Researcher: The target is dual specificity protein phosphatase 23: MTSAQPPNFSWVAPKKLAGMAMPRMPAHYQFLLENGIQHLVSLCERKPPHHDTCPGVKLHRIKIEDFCAPSMDQIKRFLSIVEEANSKGEGVAVHCMLGFGRTGTMLACYL
The starting minibinder is: GSLPVKIRLDGPEDPETVKVLLKFFIGSVREIQRRLSPREQRRKLVERTAIYILAFARLGVRLFVDIDGETYTPN

Structure prediction before any mutation:
Amino acid sequence: MTSAQPPNFSWVAPKKLAGMAMPRMPAHYQFLLENGIQHLVSLCERKPPHHDTCPGVKLHRIKIEDFCAPSMDQIKRFLSIVEEANSKGEGVAVHCMLGFGRTGTMLACYL
Amino acid sequence: GSLPVKIRLDGPEDPETVKVLLKFFIGSVREIQRRLSPREQRRKLVERTAIYILAFARLGVRLFVDIDGETYTPN
């Protein structure tokens, strides 16, 4: 069993919501589970690799074009996912490619 | 080239959430400066600055951003 912190992983709201770069290996998903994160919101056009190796982490896809701000509908979907997960005591991570642009904008919208 | 950007916070900076939000903002600014033409940089920087000004304000922090000599501040 191996666990590794995903690149640029940071909690914006402890145990509730974190931002990160795209996970690249199964160990990144294991880290999410070990930290109470059972939901991953992907903002990328492509699926994150290896997500199928960790069925305990549910993948939600909200594709946002690079350098674009999320639409109101995309924000509403994101907030709904976070609220539903947190109501069950489950954490959420959101990612884009590098974990700064689209990820950071979505986190700013949450706050 | 890249448009020069200066960032300043006024308010409590000790909360971890403020530090984390700043990390994401700075990273986003650097990505824009690295990957977009100067014309697109200004547009995207202004858009991102507006979003983050509101987010920092909810944390009790005023964000000041100077983009190529033009300063953007909270209301």
């Amino acid at each position: 069993m191996t666990s590794a912190q995903p690149p640029n992983f940071s909690w914006v709201a402890p145990k509730k919501l974190a931002g990160m770069a795209m996970p690249r290996m199964p160990a990144h998903y294991q880290f999410l589970l070990e930290n109470g994160i059972q939901h991953l919101v992907s903002l990328c056009e492509r699926k994150p690799p290896h997500h199928d190796t960790c069925p305990g982490v549910k993948l939600h896809r909200i594709k946002i074009e690079d350098f674009c701000a999320p639409s109101m509908d995309q924000i509403k979907r994101f907030l709904s996912i976070v609220e539903e997960a947190n109501s069950k005591g489950e954490g959420v991570a959101v990612h884009c490619m590098l974990g700064f642009g689209r990820t950071g904008t979505m986190l700013a919208c949450y706050l | 080239g890249s448009l020069p950007v200066k960032i300043r916070l006024d308010g409590p900076e000790d909360p971890e959430t403020v530090k984390v939000l700043l990390k994401f903002f700075i990273g986003s600014v650097r990505e824009i400066q690295r990957r977009l033409s100067p014309r697109e940089q200004r547009r995207k920087l202004v858009e991102r600055t507006a979003i983050y000004i509101l987010a920092f304000a909810r944390l009790g922090v005023r964000l000041f951003v100077d983009i190529d000599g033009e300063t953007y501040t909270p209301n």

Modeller: Every structure and binding outcome here is a prediction, with no measurement behind it.

Researcher: In the binder's second helix, Lys44 hydrogen-bonds to target Phe67's backbone, and Arg48 to target Thr105. True or false: Lys44Arg with Arg48Tyr binds less tightly than the baseline, our starting design.

Modeller: False; predicted binding is roughly equal, so the baseline stays. Both residues rest on Phe67, and Tyr48 also meets target Gly101 and Thr105. Added packing may offset the lost hydrogen bonds.

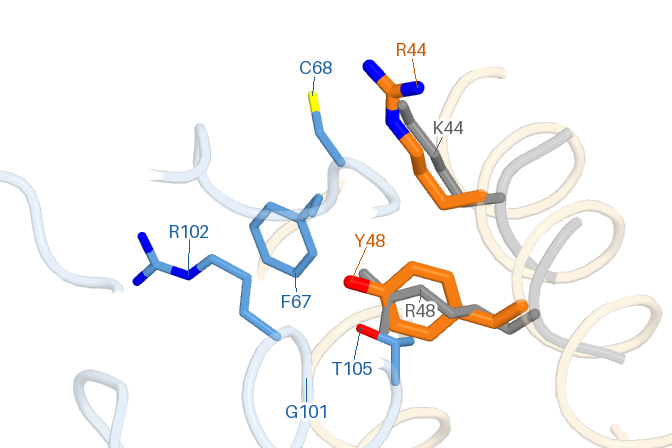
Arg48Tyr and Lys44Arg near target Phe67 and Thr105, with old side chains gray, new ones orange and target residues blue. These views use one predicted model apiece and draw its polar contacts as dashes; the description keeps to bonds found in a majority of the models.

Researcher: Binder loop residue Leu36 touches target Phe67, while second-helix Ala55 and Leu59 meet target Ala108 and, faintly, Leu111. Do Leu36Tyr, Ala55Leu and Leu59Ile bring stronger binding?

Modeller: No, predicted binding weakens greatly, with no reliable bound arrangement. Larger side chains at 36 or 55 may crowd the interface.

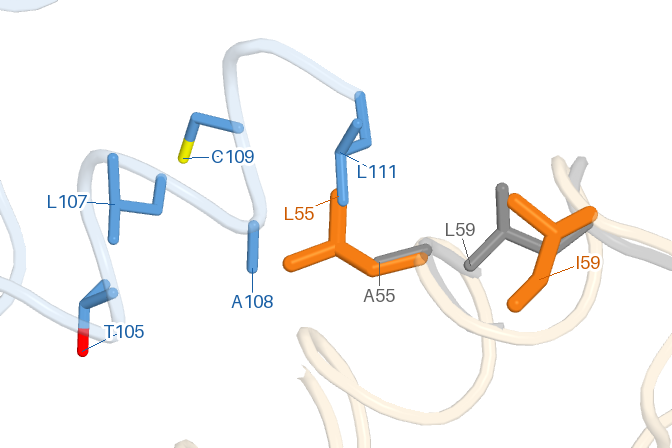
Ala55Leu and Leu59Ile overlaid on the baseline pose, near target Ala108 and Leu111.

Researcher: In the binder's first helix, Ser28 grazes target Phe100 and Gly101, and Ile32 touches Phe67. Do Ser28Ala and Ile32Met compromise binding?

Modeller: No, predicted binding matches the baseline, which stays. Both keep their predecessors' contacts, suggesting these modest changes are tolerated.

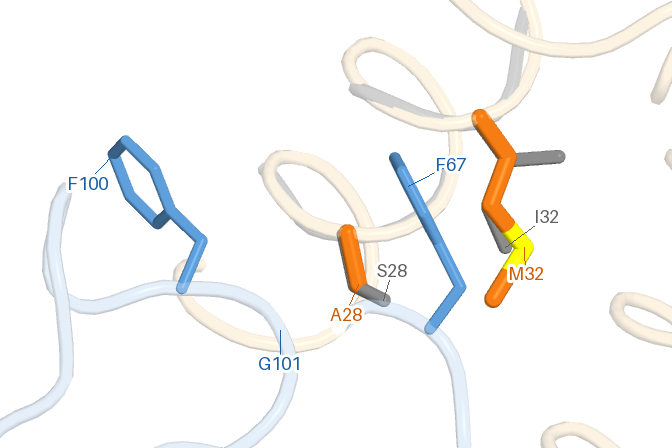
Ser28Ala and Ile32Met near target Phe67, Phe100 and Gly101.

Researcher: First-helix Phe24 lies against target Ser10, Gly19, Gly99, Phe100, Gly104 and Leu107. Does Phe24Arg, with Ile32Met beside Phe67, improve binding?

Modeller: Yes, predicted binding improves, and both replacements enter the baseline. Arg24 hydrogen-bonds to target Ser10 and the backbones of Asn8, Gly19 and Gly99, while Met32 stays on Phe67. Arginine probably satisfies polar groups that phenylalanine only covers, though its effect isn't isolated.

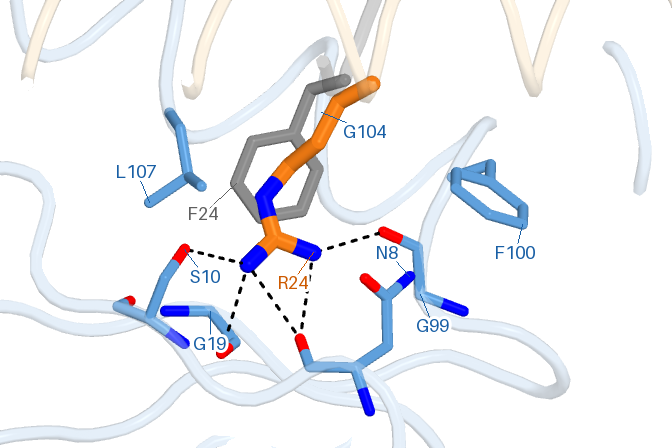
Phe24Arg among target Asn8, Ser10, Gly19 and Gly99.

Researcher: First-helix Ile26 has no lasting target contact, Lys44 touches target Phe67, and Arg48 meets Gly101 and Thr105. True or false: combining Ile26Val, Lys44Arg and Arg48Tyr loosens binding.

Modeller: False; it is predicted to bind more tightly and becomes the baseline. Arg44 touches Phe67, and Tyr48's ring spans Phe67, Gly101 and Thr105. That pair makes no difference in the starting design, so Val26 or the newer background may matter.

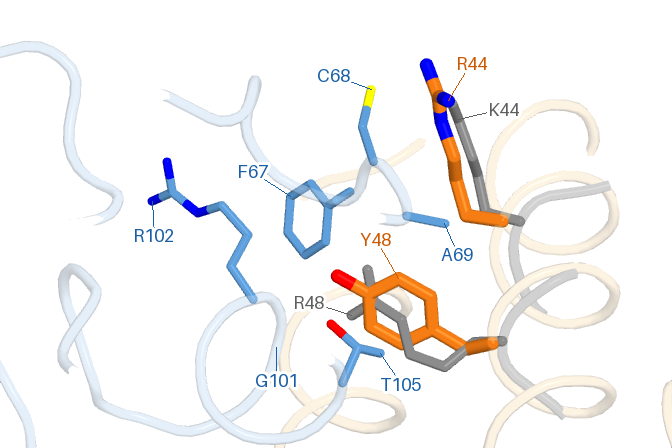
Arg48Tyr and Lys44Arg near target Phe67, Gly101 and Thr105.

Researcher: Binder Met32 and Arg44 touch target Phe67, and second-helix Tyr52 hydrogen-bonds to the backbones of target Gly104 and Thr105. Do Met32Phe, Arg44Ile and Tyr52Ser strengthen binding?

Modeller: No, modelled binding weakens sharply, and the binder's placement is uncertain. Serine is probably too short to stand in for tyrosine, though the other replacements may contribute.

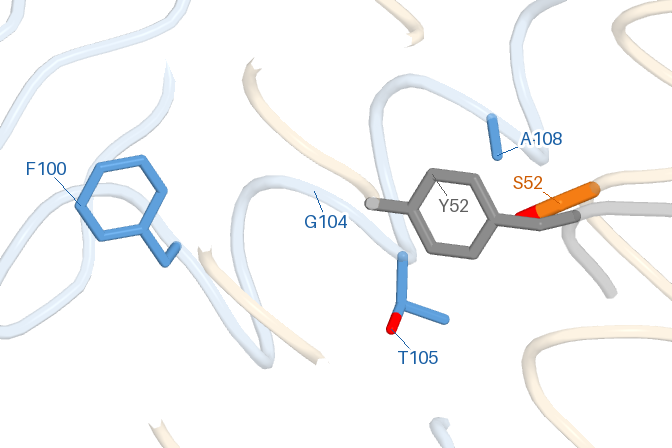
Tyr52Ser near target Gly104, Thr105 and Ala108.

Researcher: Binder Arg24 bonds to target Asn8, Ser10, Gly19 and Gly99, and Leu36 touches Phe67. Do Arg24His and Leu36Thr compromise binding?

Modeller: Yes, severely, in the prediction. Thr36 still touches Phe67, but of those hydrogen bonds His24 keeps only the one to Gly99. Histidine likely lacks arginine's reach and spread of donors.

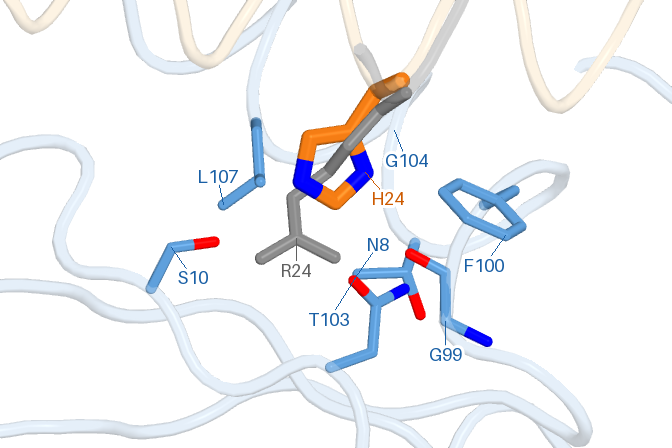
Arg24His near target Asn8, Ser10 and Gly99.

Researcher: With Arg24 in that same network and Met32 on target Phe67, does reverting through Arg24Phe and Met32Ile improve binding?

Modeller: No, predicted binding declines steeply. Ile32 keeps its Phe67 contact, while Phe24 fills its site without hydrogen bonds, again suggesting that packing alone serves this spot less well.

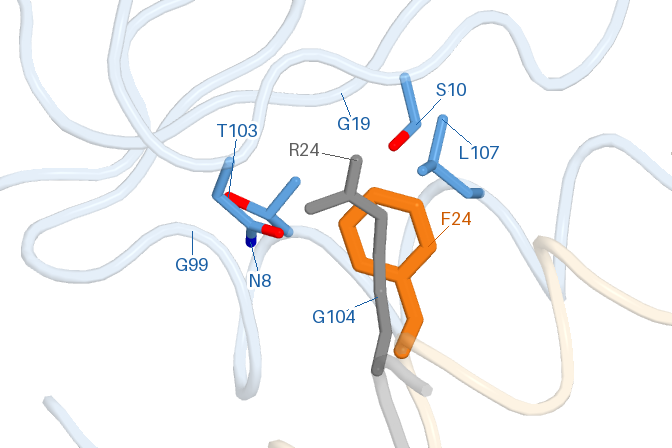
Arg24Phe among target Ser10, Gly19, Gly99 and Leu107.

Researcher: Binder Arg44 and Tyr48 share target Phe67, and Tyr48 also covers Gly101 and Thr105. True or false: Arg44Lys with Tyr48Met binds less tightly than the baseline.

Modeller: True, it is predicted to bind far less tightly. Lys44 regains a hydrogen bond to Phe67's backbone, but Met48 only brushes Thr105. Losing the ring's broad surface is the likely cost.

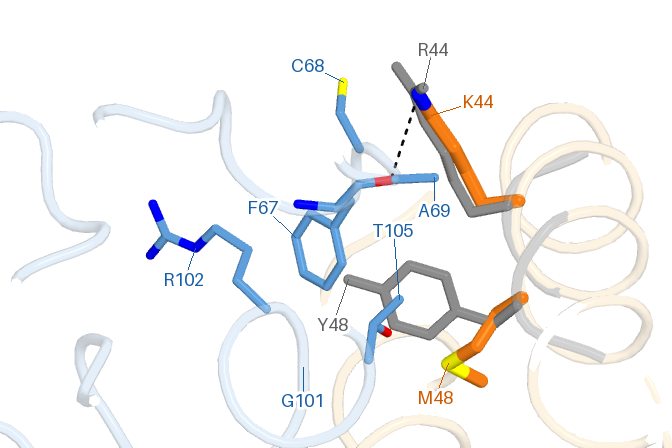
Tyr48Met and Arg44Lys near target Phe67, Gly101 and Thr105.

Researcher: Binder Ser28 rests on target Phe100, Tyr48 on the Phe67 patch, and Ala55 on Ala108. Do Ser28Phe, Tyr48Thr and Ala55Tyr bring stronger binding?

Modeller: No, computed binding is much weaker, and no dependable complex emerges. The design may add bulk where space is tight while removing a useful ring at 48.

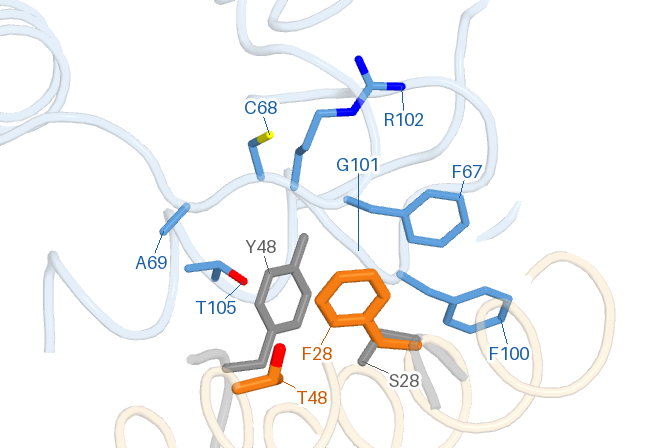
Ser28Phe and Tyr48Thr near target Phe67, Phe100 and Thr105.

Researcher: First-helix Glu31 touches target Phe67 and Leu98, while Tyr52 lies over target Gly104, Thr105 and Ala108. Do Glu31Tyr and Tyr52Thr compromise binding?

Modeller: Yes, predicted binding suffers badly, leaving the new contacts uncertain. Shortening residue 52 is again a plausible cause, but Tyr31 could also interfere.

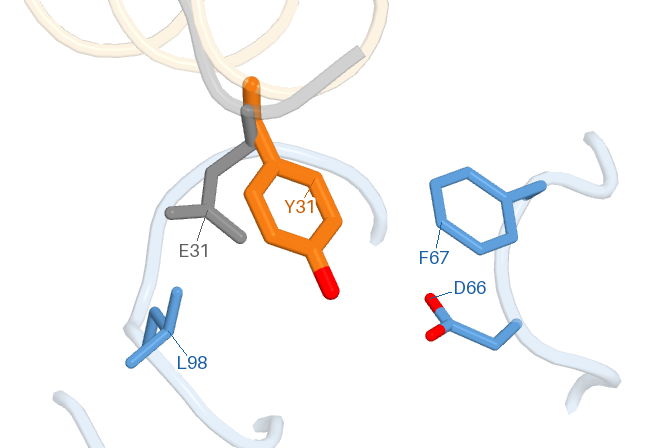
Glu31Tyr near target Asp66, Phe67 and Leu98.

Researcher: Binder Ser28 touches target Phe100, and second-helix Val46 makes no consistent target contact. Compared with the baseline, do Ser28Ala and Val46Glu improve binding?

Modeller: Yes, predicted binding improves, and both are carried forward. Ala28 only grazes target Phe100 and Gly101, and Glu46 finds no steady partner, so their own contacts don't explain it. Binder Tyr48 gains a hydrogen bond to target Arg102's backbone, and Tyr52 another to Thr105, perhaps through subtly better seating.

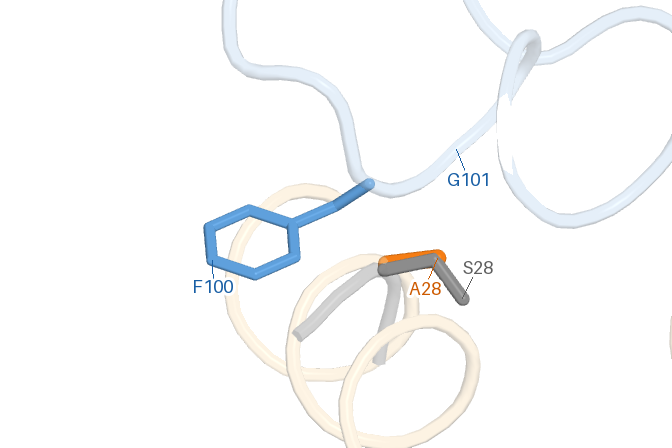
Ser28Ala beside target Phe100 and Gly101.

Researcher: First-helix Val20 touches target Ser10, and Tyr52 bonds to Gly104 and Thr105. True or false: Val20His with Tyr52Arg binds less tightly.

Modeller: True, predicted binding is far weaker. His20 still meets Ser10, but Arg52 merely touches Gly104, without hydrogen bonds. Flexible arginine apparently cannot reproduce the fit of tyrosine's ring and hydroxyl.

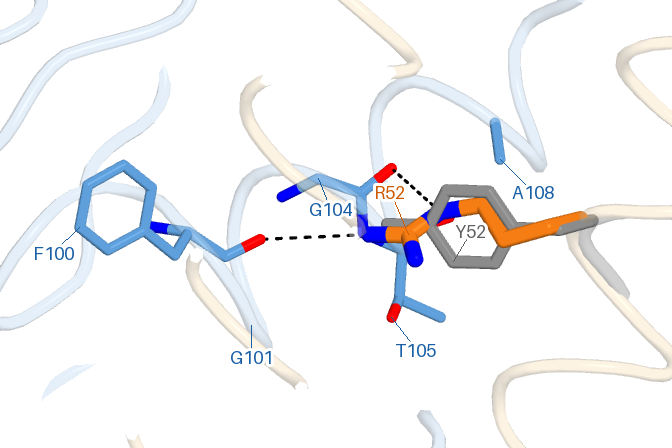
Tyr52Arg near target Gly104, Thr105 and Ala108.

Researcher: First-helix Lys23 bonds to target Asn8, Leu36 touches Phe67, and Tyr48's contacts now include target Cys68 and Ala69. Do Lys23Met, Leu36Tyr and Tyr48Leu strengthen binding?

Modeller: No, modelled binding falls greatly, with no trustworthy placement. Methionine and leucine cannot make the old side-chain hydrogen bonds, which may matter, as may the bulk of Tyr36.

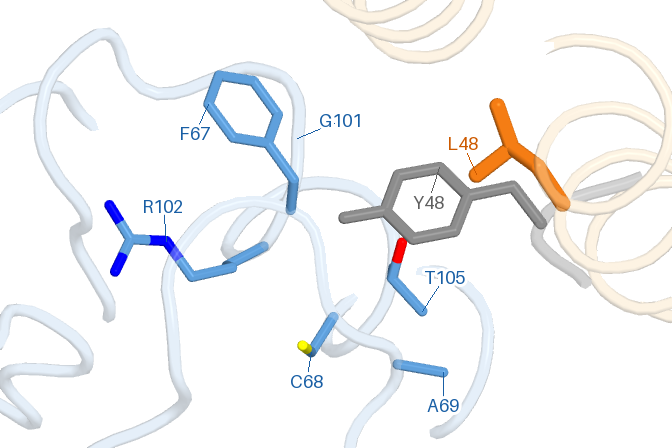
Tyr48Leu near target Phe67, Cys68, Ala69 and Arg102.

Researcher: Binder Arg24 holds its network around target Ser10, and second-helix Arg58 skims target Leu111. Do Arg24Ala and Arg58Gln compromise binding?

Modeller: Yes, the predicted loss is large. Gln58 still skims Leu111, while Ala24 touches only target Phe100, so the missing arginine network is the likelier cause.

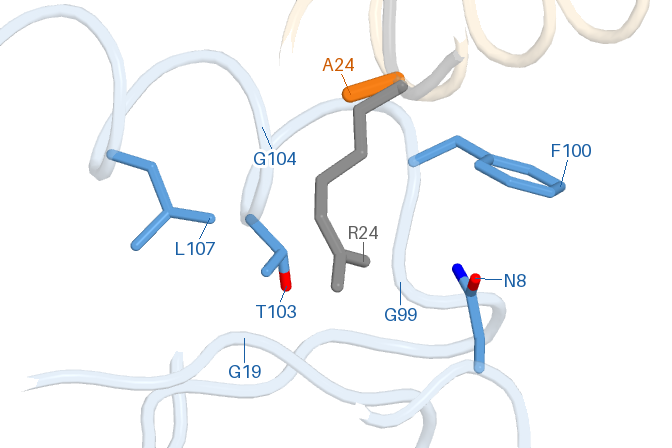
Arg24Ala near target Asn8, Gly19, Gly99 and Phe100.

Researcher: Binder Lys23 bonds to target Asn8 and leans on Phe100, with Arg58 lightly against Leu111. Do Lys23Leu and Arg58Glu improve binding?

Modeller: No, predicted binding declines sharply. Leu23 loses the Asn8 bond and scarcely reaches Phe100, while Glu58 settles against Leu111. The lost lysine contacts, the shift toward negative charge, or both could be responsible.

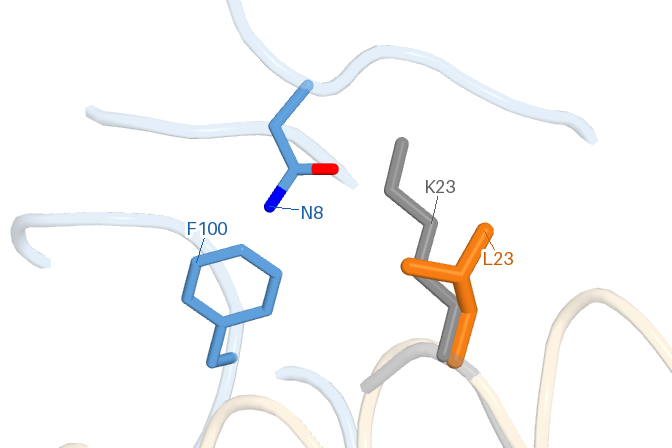
Lys23Leu near target Asn8 and Phe100.

Researcher: Which design is best overall?

Modeller: The one carrying Phe24Arg, Ile26Val, Ser28Ala, Ile32Met, Lys44Arg, Val46Glu and Arg48Tyr, with a confidently modelled interface and far better predicted binding than the start: GSLPVKIRLDGPEDPETVKVLLKRFVGAVREMQRRLSPREQRRRLEEYTAIYILAFARLGVRLFVDIDGETYTPN

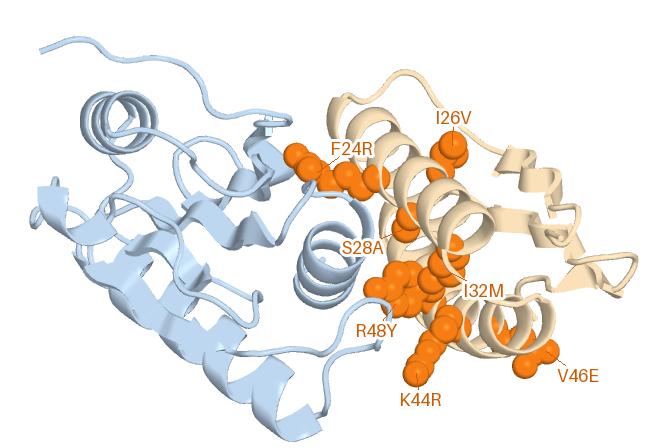
The final complex, with the target pale blue, the binder pale orange and side chains differing from the start as orange spheres.

Researcher: What does this target want from a binder?

Modeller: The predictions favor arginine at binder position 24, a long donor reaching target Ser10 and nearby backbone groups, with Lys23 bonding to target Asn8. They favor tyrosines at 48 and 52, combining broad packing with hydrogen bonds along the target helix around Thr105. Binder Glu31, Met32, Arg35, Leu36 and Arg44 surround target Phe67, and Arg35 forms a salt bridge with target Asp66.

They also favor keeping binder positions 28 and 55 small, and avoiding shorter residues at 24, hydrophobic ones at 23, tyrosine at 36, or the loss of Tyr48 or Tyr52. Since every design combines replacements, each single-position preference remains an inference.